A tyrosine is the landmark of this site, sitting on a strand between a nearby histidine and a short, polar loop. It belongs to a peptidase C-terminal archaeal/bacterial domain-containing protein from a Verrucomicrobiota bacterium, possibly just one domain of it, and the binder is a nanobody. All structures and outcomes here are computed, and none has been measured.

Target: MREDYWGGDLGSGEKKAVRQQLFKGNEYWFWLGTEVDKAKVSVHVYDSDGKLAEEPDSWEKGHFAAAHVIPKATGSYFIIVSVEQSPEERTHWALVYGFR

Starting nanobody: QVQLVESGGGLVQAGDSLRLACAASGITYDILAMGWFRQAPGKEREYIARIFDPVDITYYADSVKGRYTISRDNAKNTAYLQMNSLKPEDTANYYCAARKLRGSSDSPRDYAYWGQGTQVTVSS

In silico complex, binder last:
């Protein structure tokens, strides 16, 4: 069974990168969330050259965020997860993805 | 807002080394990458190096590759540029810049925050 999620803890103002191989021809969504409802999180996707790879319908909404990716090339992509603000010293977060 | 302060410039002789620092303050989660540019008298600004946060993806211009090393200290929100084997041609005003989260590319237009610059002069 393939693992299709990530999790961890981040303090306010911290970021983590998740590396994922993505394939041209597929359509991906990455969803980020936390149970800390007063937290603000963000997720952004960059290609291996550091160019922003997400589509404009990507969104952020308090303690949830999502990035939509239609890769221009097969390769490594970096999903940057951030806890921008949180009332907690450490905020547990989860990232899942799907594709079609 | 992000503020950037460079330090470490000065006058050195050819073959010497220098280490520049760029300290970032303010909303530091907003910084995707720290980069260095330089501008010599009469020349256009040159993009010379960049490092991402938190991923250690680096870029170096051909003119400095092998001689310069960019690094970060995440605890201090500071980027460093180690410059070795300096040549008179490296004489320039060196600018730190930051590309914010959501920035599209490494184009200078996508670097939202800029330091004031620090002068490096390499005499022969």
């Amino acid at each position: 069974m393939r693992e299709d999620y990530w999790g961890g803890d981040l303090g306010s103002g911290e970021k983590k990168a998740v590396r994922q191989q993505l394939f041209k021809g597929n359509e991906y969504w990455f969803w980020l969330g936390t149970e800390v409802d007063k937290a603000k999180v963000s997720v952004h996707v960059y290609d291996s050259d550091g160019k922003l790879a997400e589509e404009p319908d990507s969104w952020e909404k308090g303690h949830f965020a999502a990035a939509h990716v239609i890769p221009k090339a097969t390769g490594s992509y970096f999903i940057i997860v951030s806890v921008e603000q949180s009332p907690e010293e450490r905020t547990h977060w989860a990232l899942v993805y799907g594709f079609r | 807002q992000v503020q950037l302060v460079e330090s470490g410039g000065g006058l050195v002789q050819a073959g010497d080394s220098l280490r520049l620092a760029c300290a970032a303050s303010g909303i530091t989660y907003d910084i995707l990458a720290m980069g260095w540019f330089r501008q010599a008298p009469g020349k256009e600004r040159e993009y010379i190096a960049r490092i991402f946060d938190p991923v250690d993806i680096t870029y170096y211009a051909d003119s400095v590759k092998g001689r310069y090393t960019i690094s970060r200290d995440n605890a201090k929100n500071t980027a460093y540029l180690q410059m070795n084997s300096l040549k008179p041609e490296d004489t320039a005003n060196y600018y730190c810049a930051a590309r914010k989260l959501r920035g599209s590319s490494d184009s200078p237009r996508d670097y939202a925050y800029w330091g004031q610059g620090t002068q490096v002069t390499v005499s022969s």

Numbering is sequential along each chain, with no antibody scheme. The landmark is target Tyr46, touched at the start by Leu32 of CDR1. CDR2 lies across the target's Lys15, Lys16, Ala17, Phe78 and Ile80, while CDR3 reaches its His44 and the loop from Asp47 to Leu52. Each mutant is built on the running best and compared with it.

R102T ranks higher than the start and becomes the running best. Arg102 in CDR3 looks valuable: it lies against target His44 and hydrogen bonds to it, makes a backbone hydrogen bond to Tyr46, and forms a salt bridge with Glu60. Threonine only grazes the target's His44 and Leu52. The lost contacts don't explain the gain, though a long, flexible side chain may cost more to hold in place than its exposed polar bonds repay.

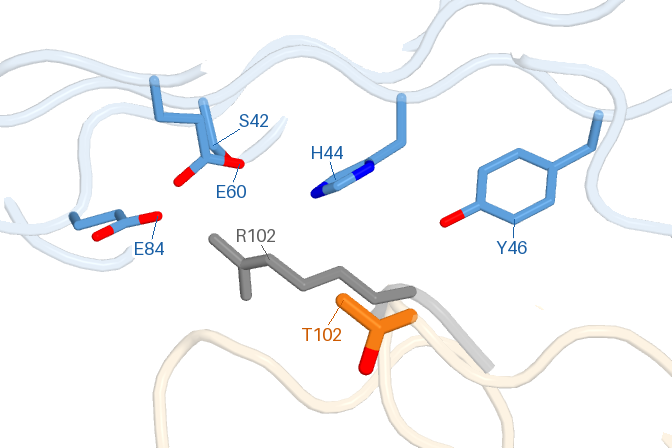
R102T near target His44, Tyr46 and Glu60, with the old side chain in gray, the new one in orange and target residues in blue. Only one of the repeated predictions is pictured each time, with dashes for its possible hydrogen bonds; the discussion ignores those that don't recur across predictions.

I31E/S105Y ranks far lower, with no reliable binding mode predicted. Ile31 in CDR1 hydrogen bonds through its backbone to target Lys15, and Ser105 in CDR3 has no consistent partner. Glutamate near a lysine sounds attractive, but a backbone bond depends on loop shape, which the new charge may disturb. The bulky tyrosine could equally be responsible.

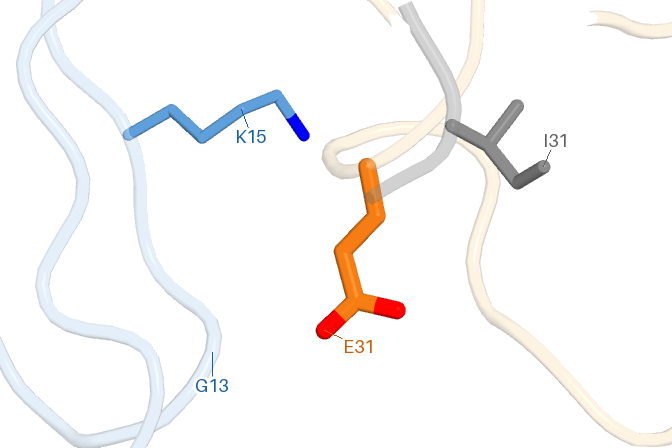
I31E laid onto the earlier design's pose, beside target Gly13 and Lys15.

L32W/V55I is predicted to be strongly deleterious, and the complex no longer settles into a credible pose. Binder Leu32 rests on target Tyr46, and Val55 in CDR2 on target Ala17. Both mutations add bulk where the surfaces already meet. Crowding by the indole is a plausible cause, but the pair can't be separated.

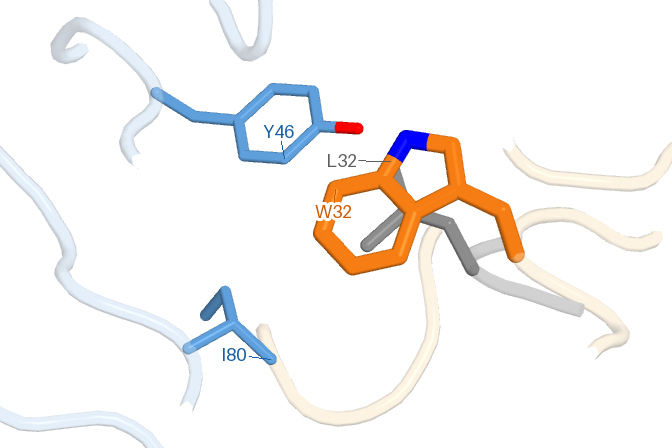
L32W with target Tyr46 and Ile80.

L32I/D53S ranks higher, and both mutations are carried forward. Ile32 keeps the contact with target Tyr46 and also reaches Ile80, so the same volume, branched closer to the backbone, seems to suit this hydrophobic patch. In CDR2, Ser53 gives up the aspartate's salt bridge to target Lys15 and only brushes that residue. Neither mutation can take the credit alone, but the design can evidently do without that salt bridge.

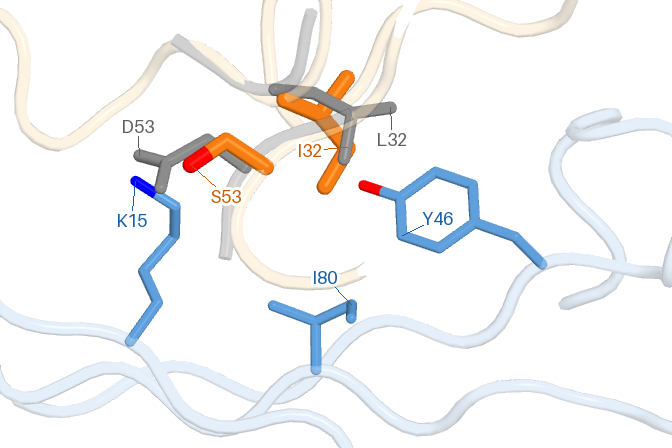
L32I/D53S with target Lys15, Tyr46 and Ile80.

D106G ranks much lower. Asp106 in CDR3 makes only glancing contact with target Asp49, and glycine has no lasting contact at all. So small a loss doesn't account for the drop. The aspartate may help organize CDR3, which a flexible glycine would loosen.

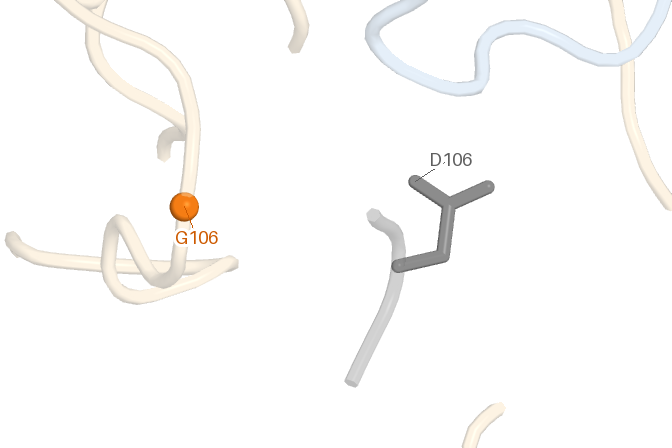
D106G, with the old binder laid onto the new pose and no target residue close enough to draw.

T28N is predicted to be neutral, so the running best keeps its threonine. Thr28 in CDR1 just skims target Lys15, and asparagine loses even that. Exchanging small polar residues at the rim of the interface appears to matter little.

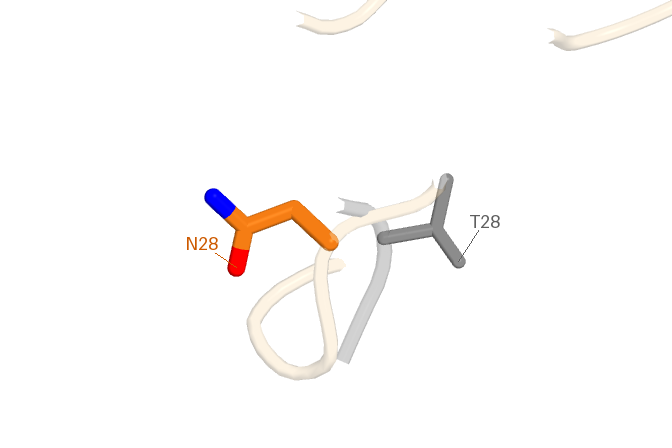
T28N, with no target residue near enough to be shown.

R50Y/F52L ranks far lower and leaves the docking uncertain. In the running best, binder Arg50 hydrogen bonds to the backbone of target Asp49, while binder Phe52 sits against the target's Tyr46 and Gly50. Tyrosine removes the positive charge and the guanidinium group, and leucine replaces a flat ring with a shorter, forked side chain. Both touch CDR2's hold on the target loop, so this mutant doesn't tell them apart.

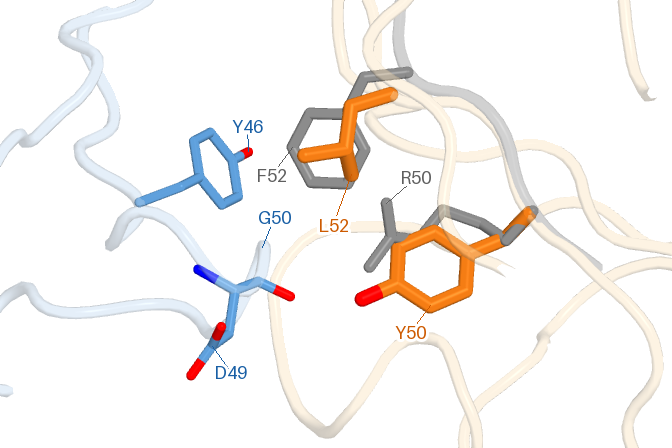
R50Y/F52L laid onto the earlier pose, with target Tyr46, Asp49 and Gly50.

S104H ranks about level with the running best and isn't kept. Ser104 in CDR3 forms a main-chain to main-chain hydrogen bond with target Leu52. Histidine preserves it and adds side-chain contact with the same leucine, to no clear benefit. The useful part of this position is probably its backbone.

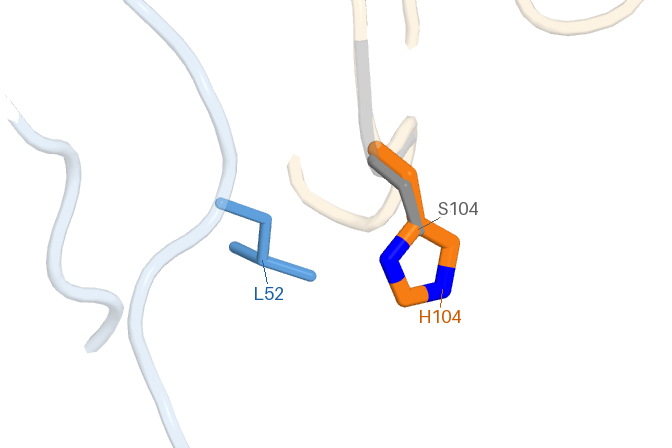
S104H beside target Leu52.

R50F is predicted to be strongly deleterious, with no dependable pose. Here the binder's arginine is replaced alone, and phenylalanine has nothing to donate to the backbone of target Asp49. Together with the tyrosine mutant, this suggests that the acidic loop favors a long, positive hydrogen-bond donor over an aromatic ring. Losing the arginine could also be enough to explain R50Y/F52L.

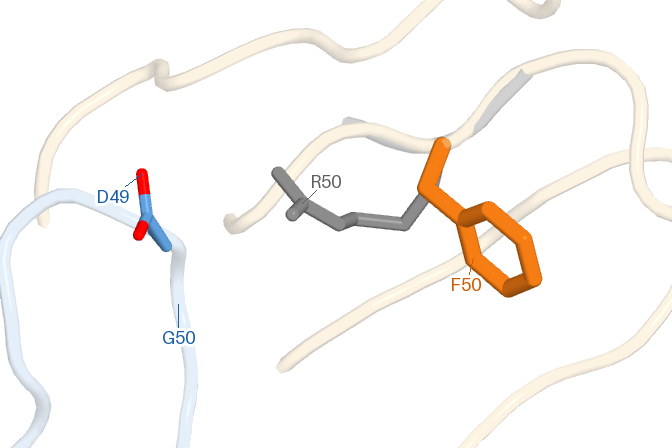
R50F laid onto the earlier pose, next to target Asp49 and Gly50.

R99K ranks far lower despite keeping the charge. Arg99 in CDR3 hydrogen bonds to the backbone of target Gly50, which lysine hardly reaches, and the bond between binder Ser104 and target Leu52 disappears too. Binder Tyr29 gains a hydrogen bond to target Glu84, and binder Ile57 meets the target's Asp49 and Gly50, but these don't compensate. The reach and geometry of the guanidinium group seem to be what keep CDR3 aligned with the loop.

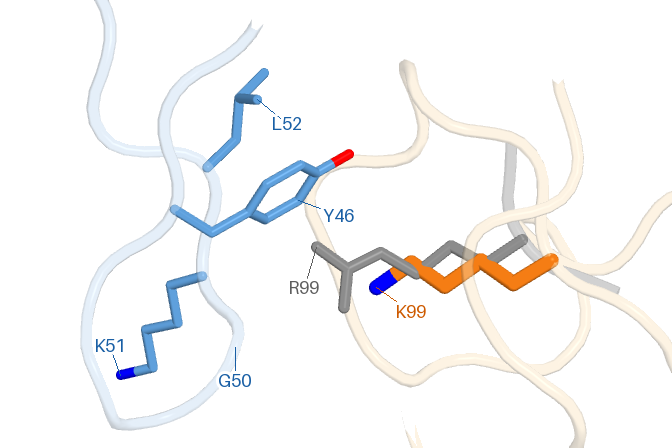
R99K with target Tyr46, Gly50, Lys51 and Leu52.

L101S/T102I ranks much lower, and no convincing complex emerges. In the running best, Leu101 of CDR3 leans on target His44 and makes a backbone hydrogen bond to Tyr46, while Thr102 lightly touches the target's His44, Tyr46 and Leu52. Serine strips away the leucine's nonpolar surface, which is the likelier problem, although isoleucine at the neighboring position may contribute.

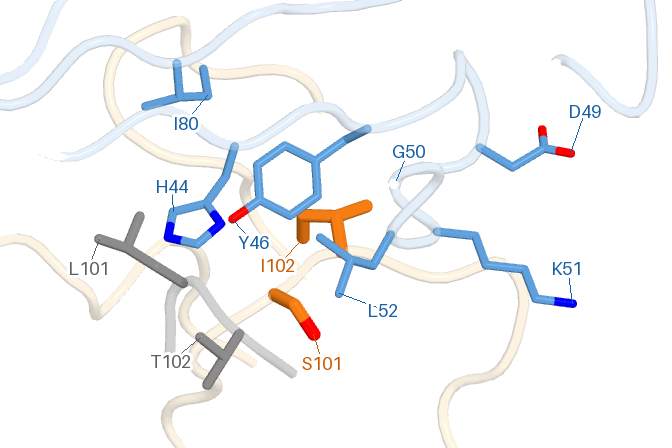
L101S/T102I laid onto the earlier pose, with target residues including His44, Tyr46 and Leu52.

P54W is predicted to be highly deleterious, again without a trustworthy pose. Pro54 in CDR2 nestles against the target strand at Lys15, Lys16 and Ala17. Proline offers a compact nonpolar ring and restrains the backbone. Tryptophan gives up that restraint and probably needs more room than the strand allows.

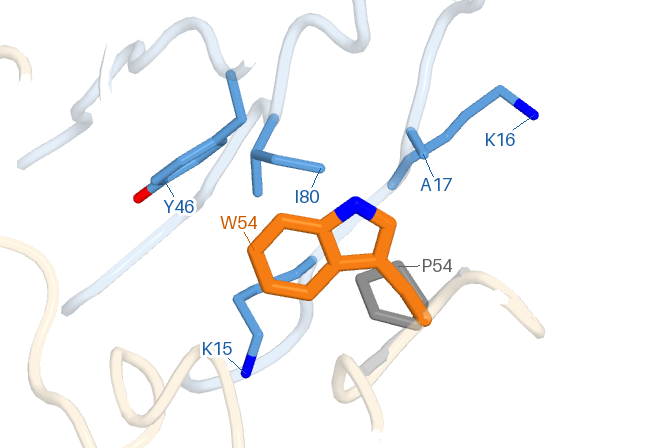
P54W laid onto the earlier pose, with target Lys15, Lys16, Ala17, Tyr46 and Ile80.

L101W ranks far lower, even though tryptophan retains the leucine's contact with target His44 and its backbone bond to Tyr46. The differences lie elsewhere: binder Tyr29 picks up hydrogen bonds to the target's Lys15 and Glu84, and binder Val55 comes off target Phe78. The larger ring may shift the whole nanobody at the expense of CDR2's hydrophobic contact. With the serine mutant, this points to a medium-sized nonpolar residue here.

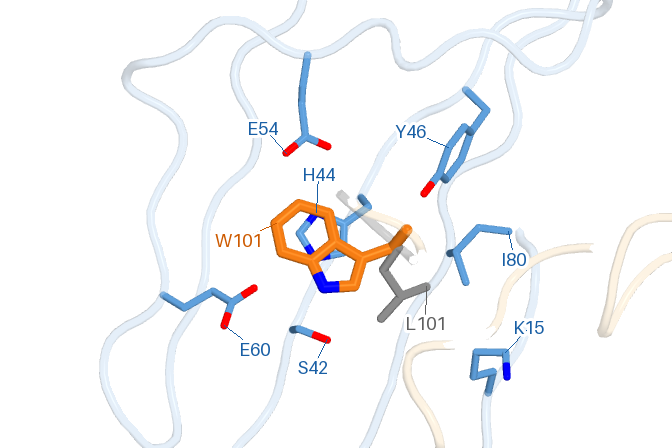
L101W among target residues including His44, Tyr46 and Ile80.

D106K is predicted to be strongly deleterious, and the binding mode becomes unclear. Since binder Asp106 sits near target Asp49, reversing its charge might be expected to turn a repulsion into a salt bridge. Yet lysine fares badly, as glycine does. The slight target contact explains neither result, and a role for the aspartate within the nanobody would fit both.

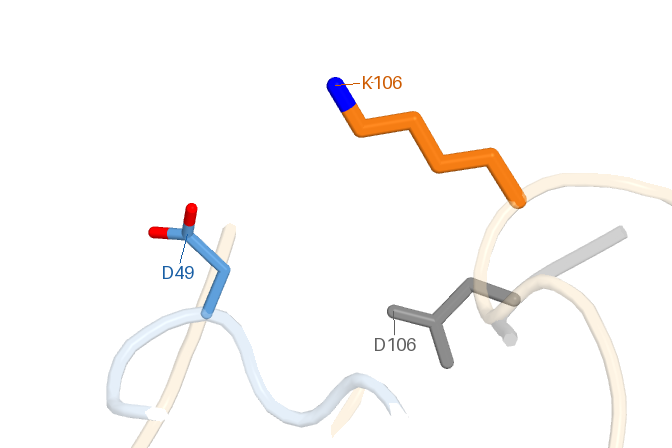
D106K laid onto the earlier pose, near target Asp49.

F52M ranks higher and joins the running best. Methionine keeps the phenylalanine's contacts with the target's Tyr46 and Gly50, and nearby binder Pro54 regains the contact with target Ile80 that it has in the starting design. A slim, flexible side chain may fill this spot while letting CDR2 sit closer. Leucine at this position appears only alongside R50Y, so its own effect is unknown.

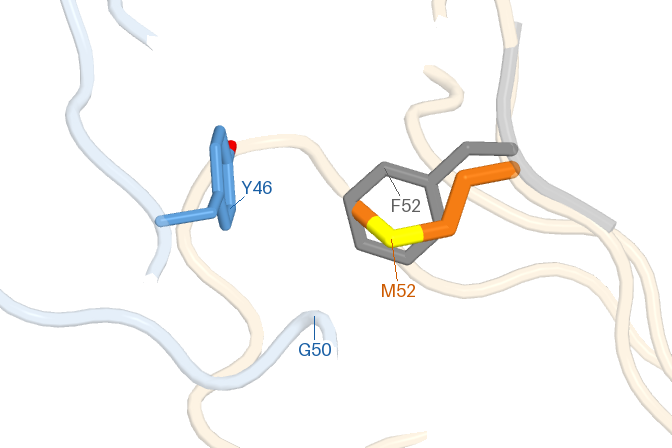
F52M with target Tyr46 and Gly50.

R99S ranks far lower, with no well-defined pose. Serine is much too short to take over the hydrogen bond from binder Arg99 to the backbone of target Gly50. With lysine also ranking poorly, neither a positive charge nor a small polar group seems able to stand in for arginine.

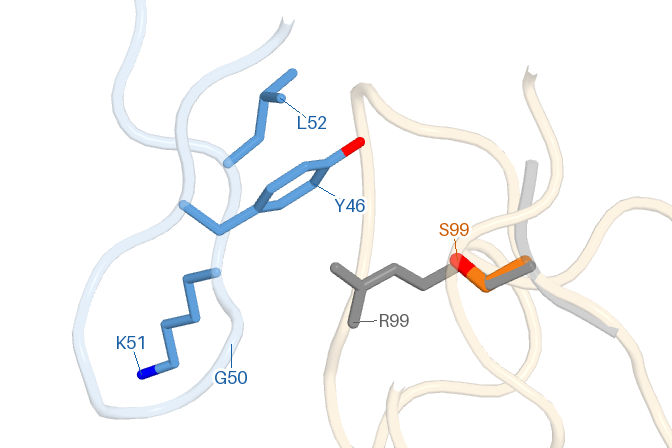
R99S laid onto the earlier pose, with target Tyr46, Gly50, Lys51 and Leu52.

I32M is predicted to be markedly deleterious. Methionine still touches the target's Tyr46 and Ile80 and extends to Lys15, and the binder's Ile57 and Tyr59 gain contact with target Asp49. However, binder Pro54 leaves target Ala17, and binder Ser104 loses its backbone bond to target Leu52. The longer side chain seems to nudge the nanobody out of register, so the residue that helps at binder position 52 is a poor fit at 32.

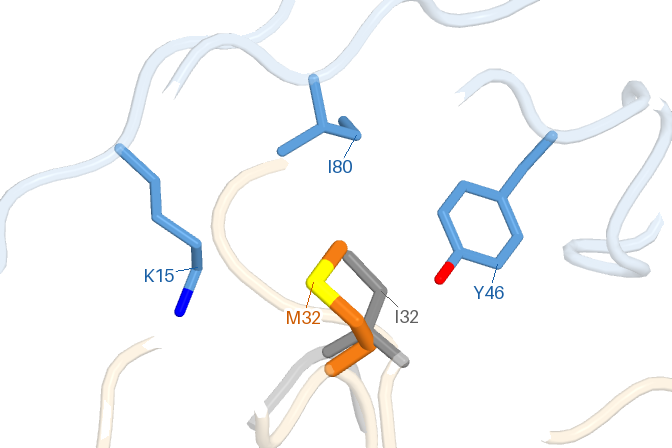
I32M with target Lys15, Tyr46 and Ile80.

T102P ranks much lower and yields no pose that can be relied on. Binder Thr102 has only faint contact with the target's His44 and Leu52, so lost packing is an unlikely cause. Proline removes a backbone NH and restricts the chain right beside binder Leu101, which may distort the stretch of CDR3 that bonds to the target's Tyr46 and Leu52.

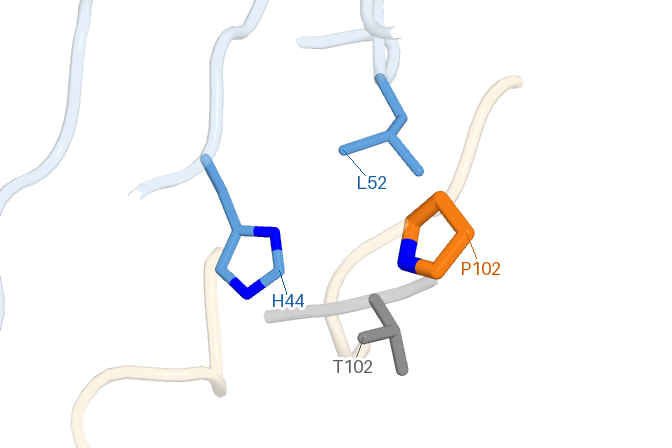
T102P laid onto the earlier pose, with target His44 and Leu52.

The best design overall is L32I/F52M/D53S/R102T. It ranks far higher than the starting nanobody, and its interface is predicted with confidence.

Final nanobody: QVQLVESGGGLVQAGDSLRLACAASGITYDIIAMGWFRQAPGKEREYIARIMSPVDITYYADSVKGRYTISRDNAKNTAYLQMNSLKPEDTANYYCAARKLTGSSDSPRDYAYWGQGTQVTVSS

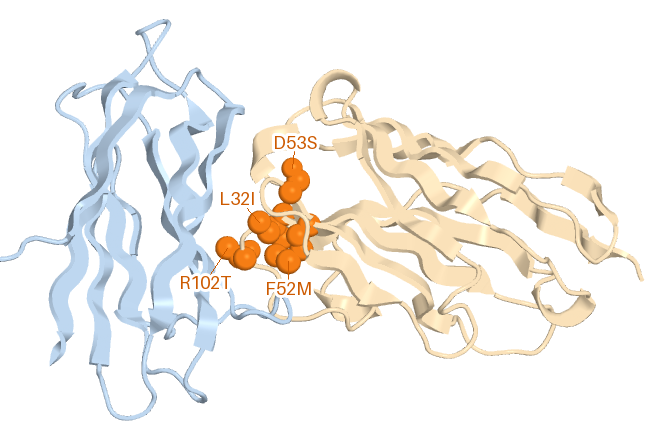
The whole final complex, with the target in pale blue, the binder in pale orange and the side chains that differ from the start as orange spheres.

What the predictions favor on this target is a closely fitted, moderately sized hydrophobic center. On the binder, that means Ile32 against the target's Tyr46 and Ile80, Met52 against Tyr46 and Gly50, Leu101 against His44, and a compact Pro54 on the strand from Lys15 to Ala17. The binder's Val55 and Ile57 cover target Phe78, and its Tyr29 meets the target's Gly13 and Glu84, though none of these is tested alone.

The polar contacts they favor mostly involve backbone atoms. Keep binder Arg50 and Arg99 for the main chain of target Asp49 and Gly50, and preserve the backbone bonds from the binder's Ile31, Leu101 and Ser104 to the target's Lys15, Tyr46 and Leu52, respectively. Keep binder Asp106 too, little as it touches. Small polar residues serve at binder positions 53 and 102, where the starting salt bridges are dispensable, and positions 28 and 104 tolerate the swaps tried.

The predictions argue against tryptophan at the close-fitting binder positions, methionine at 32, proline at 102 and replacing either of the two arginines. They also give little reward for new contacts that come at the cost of the existing fit.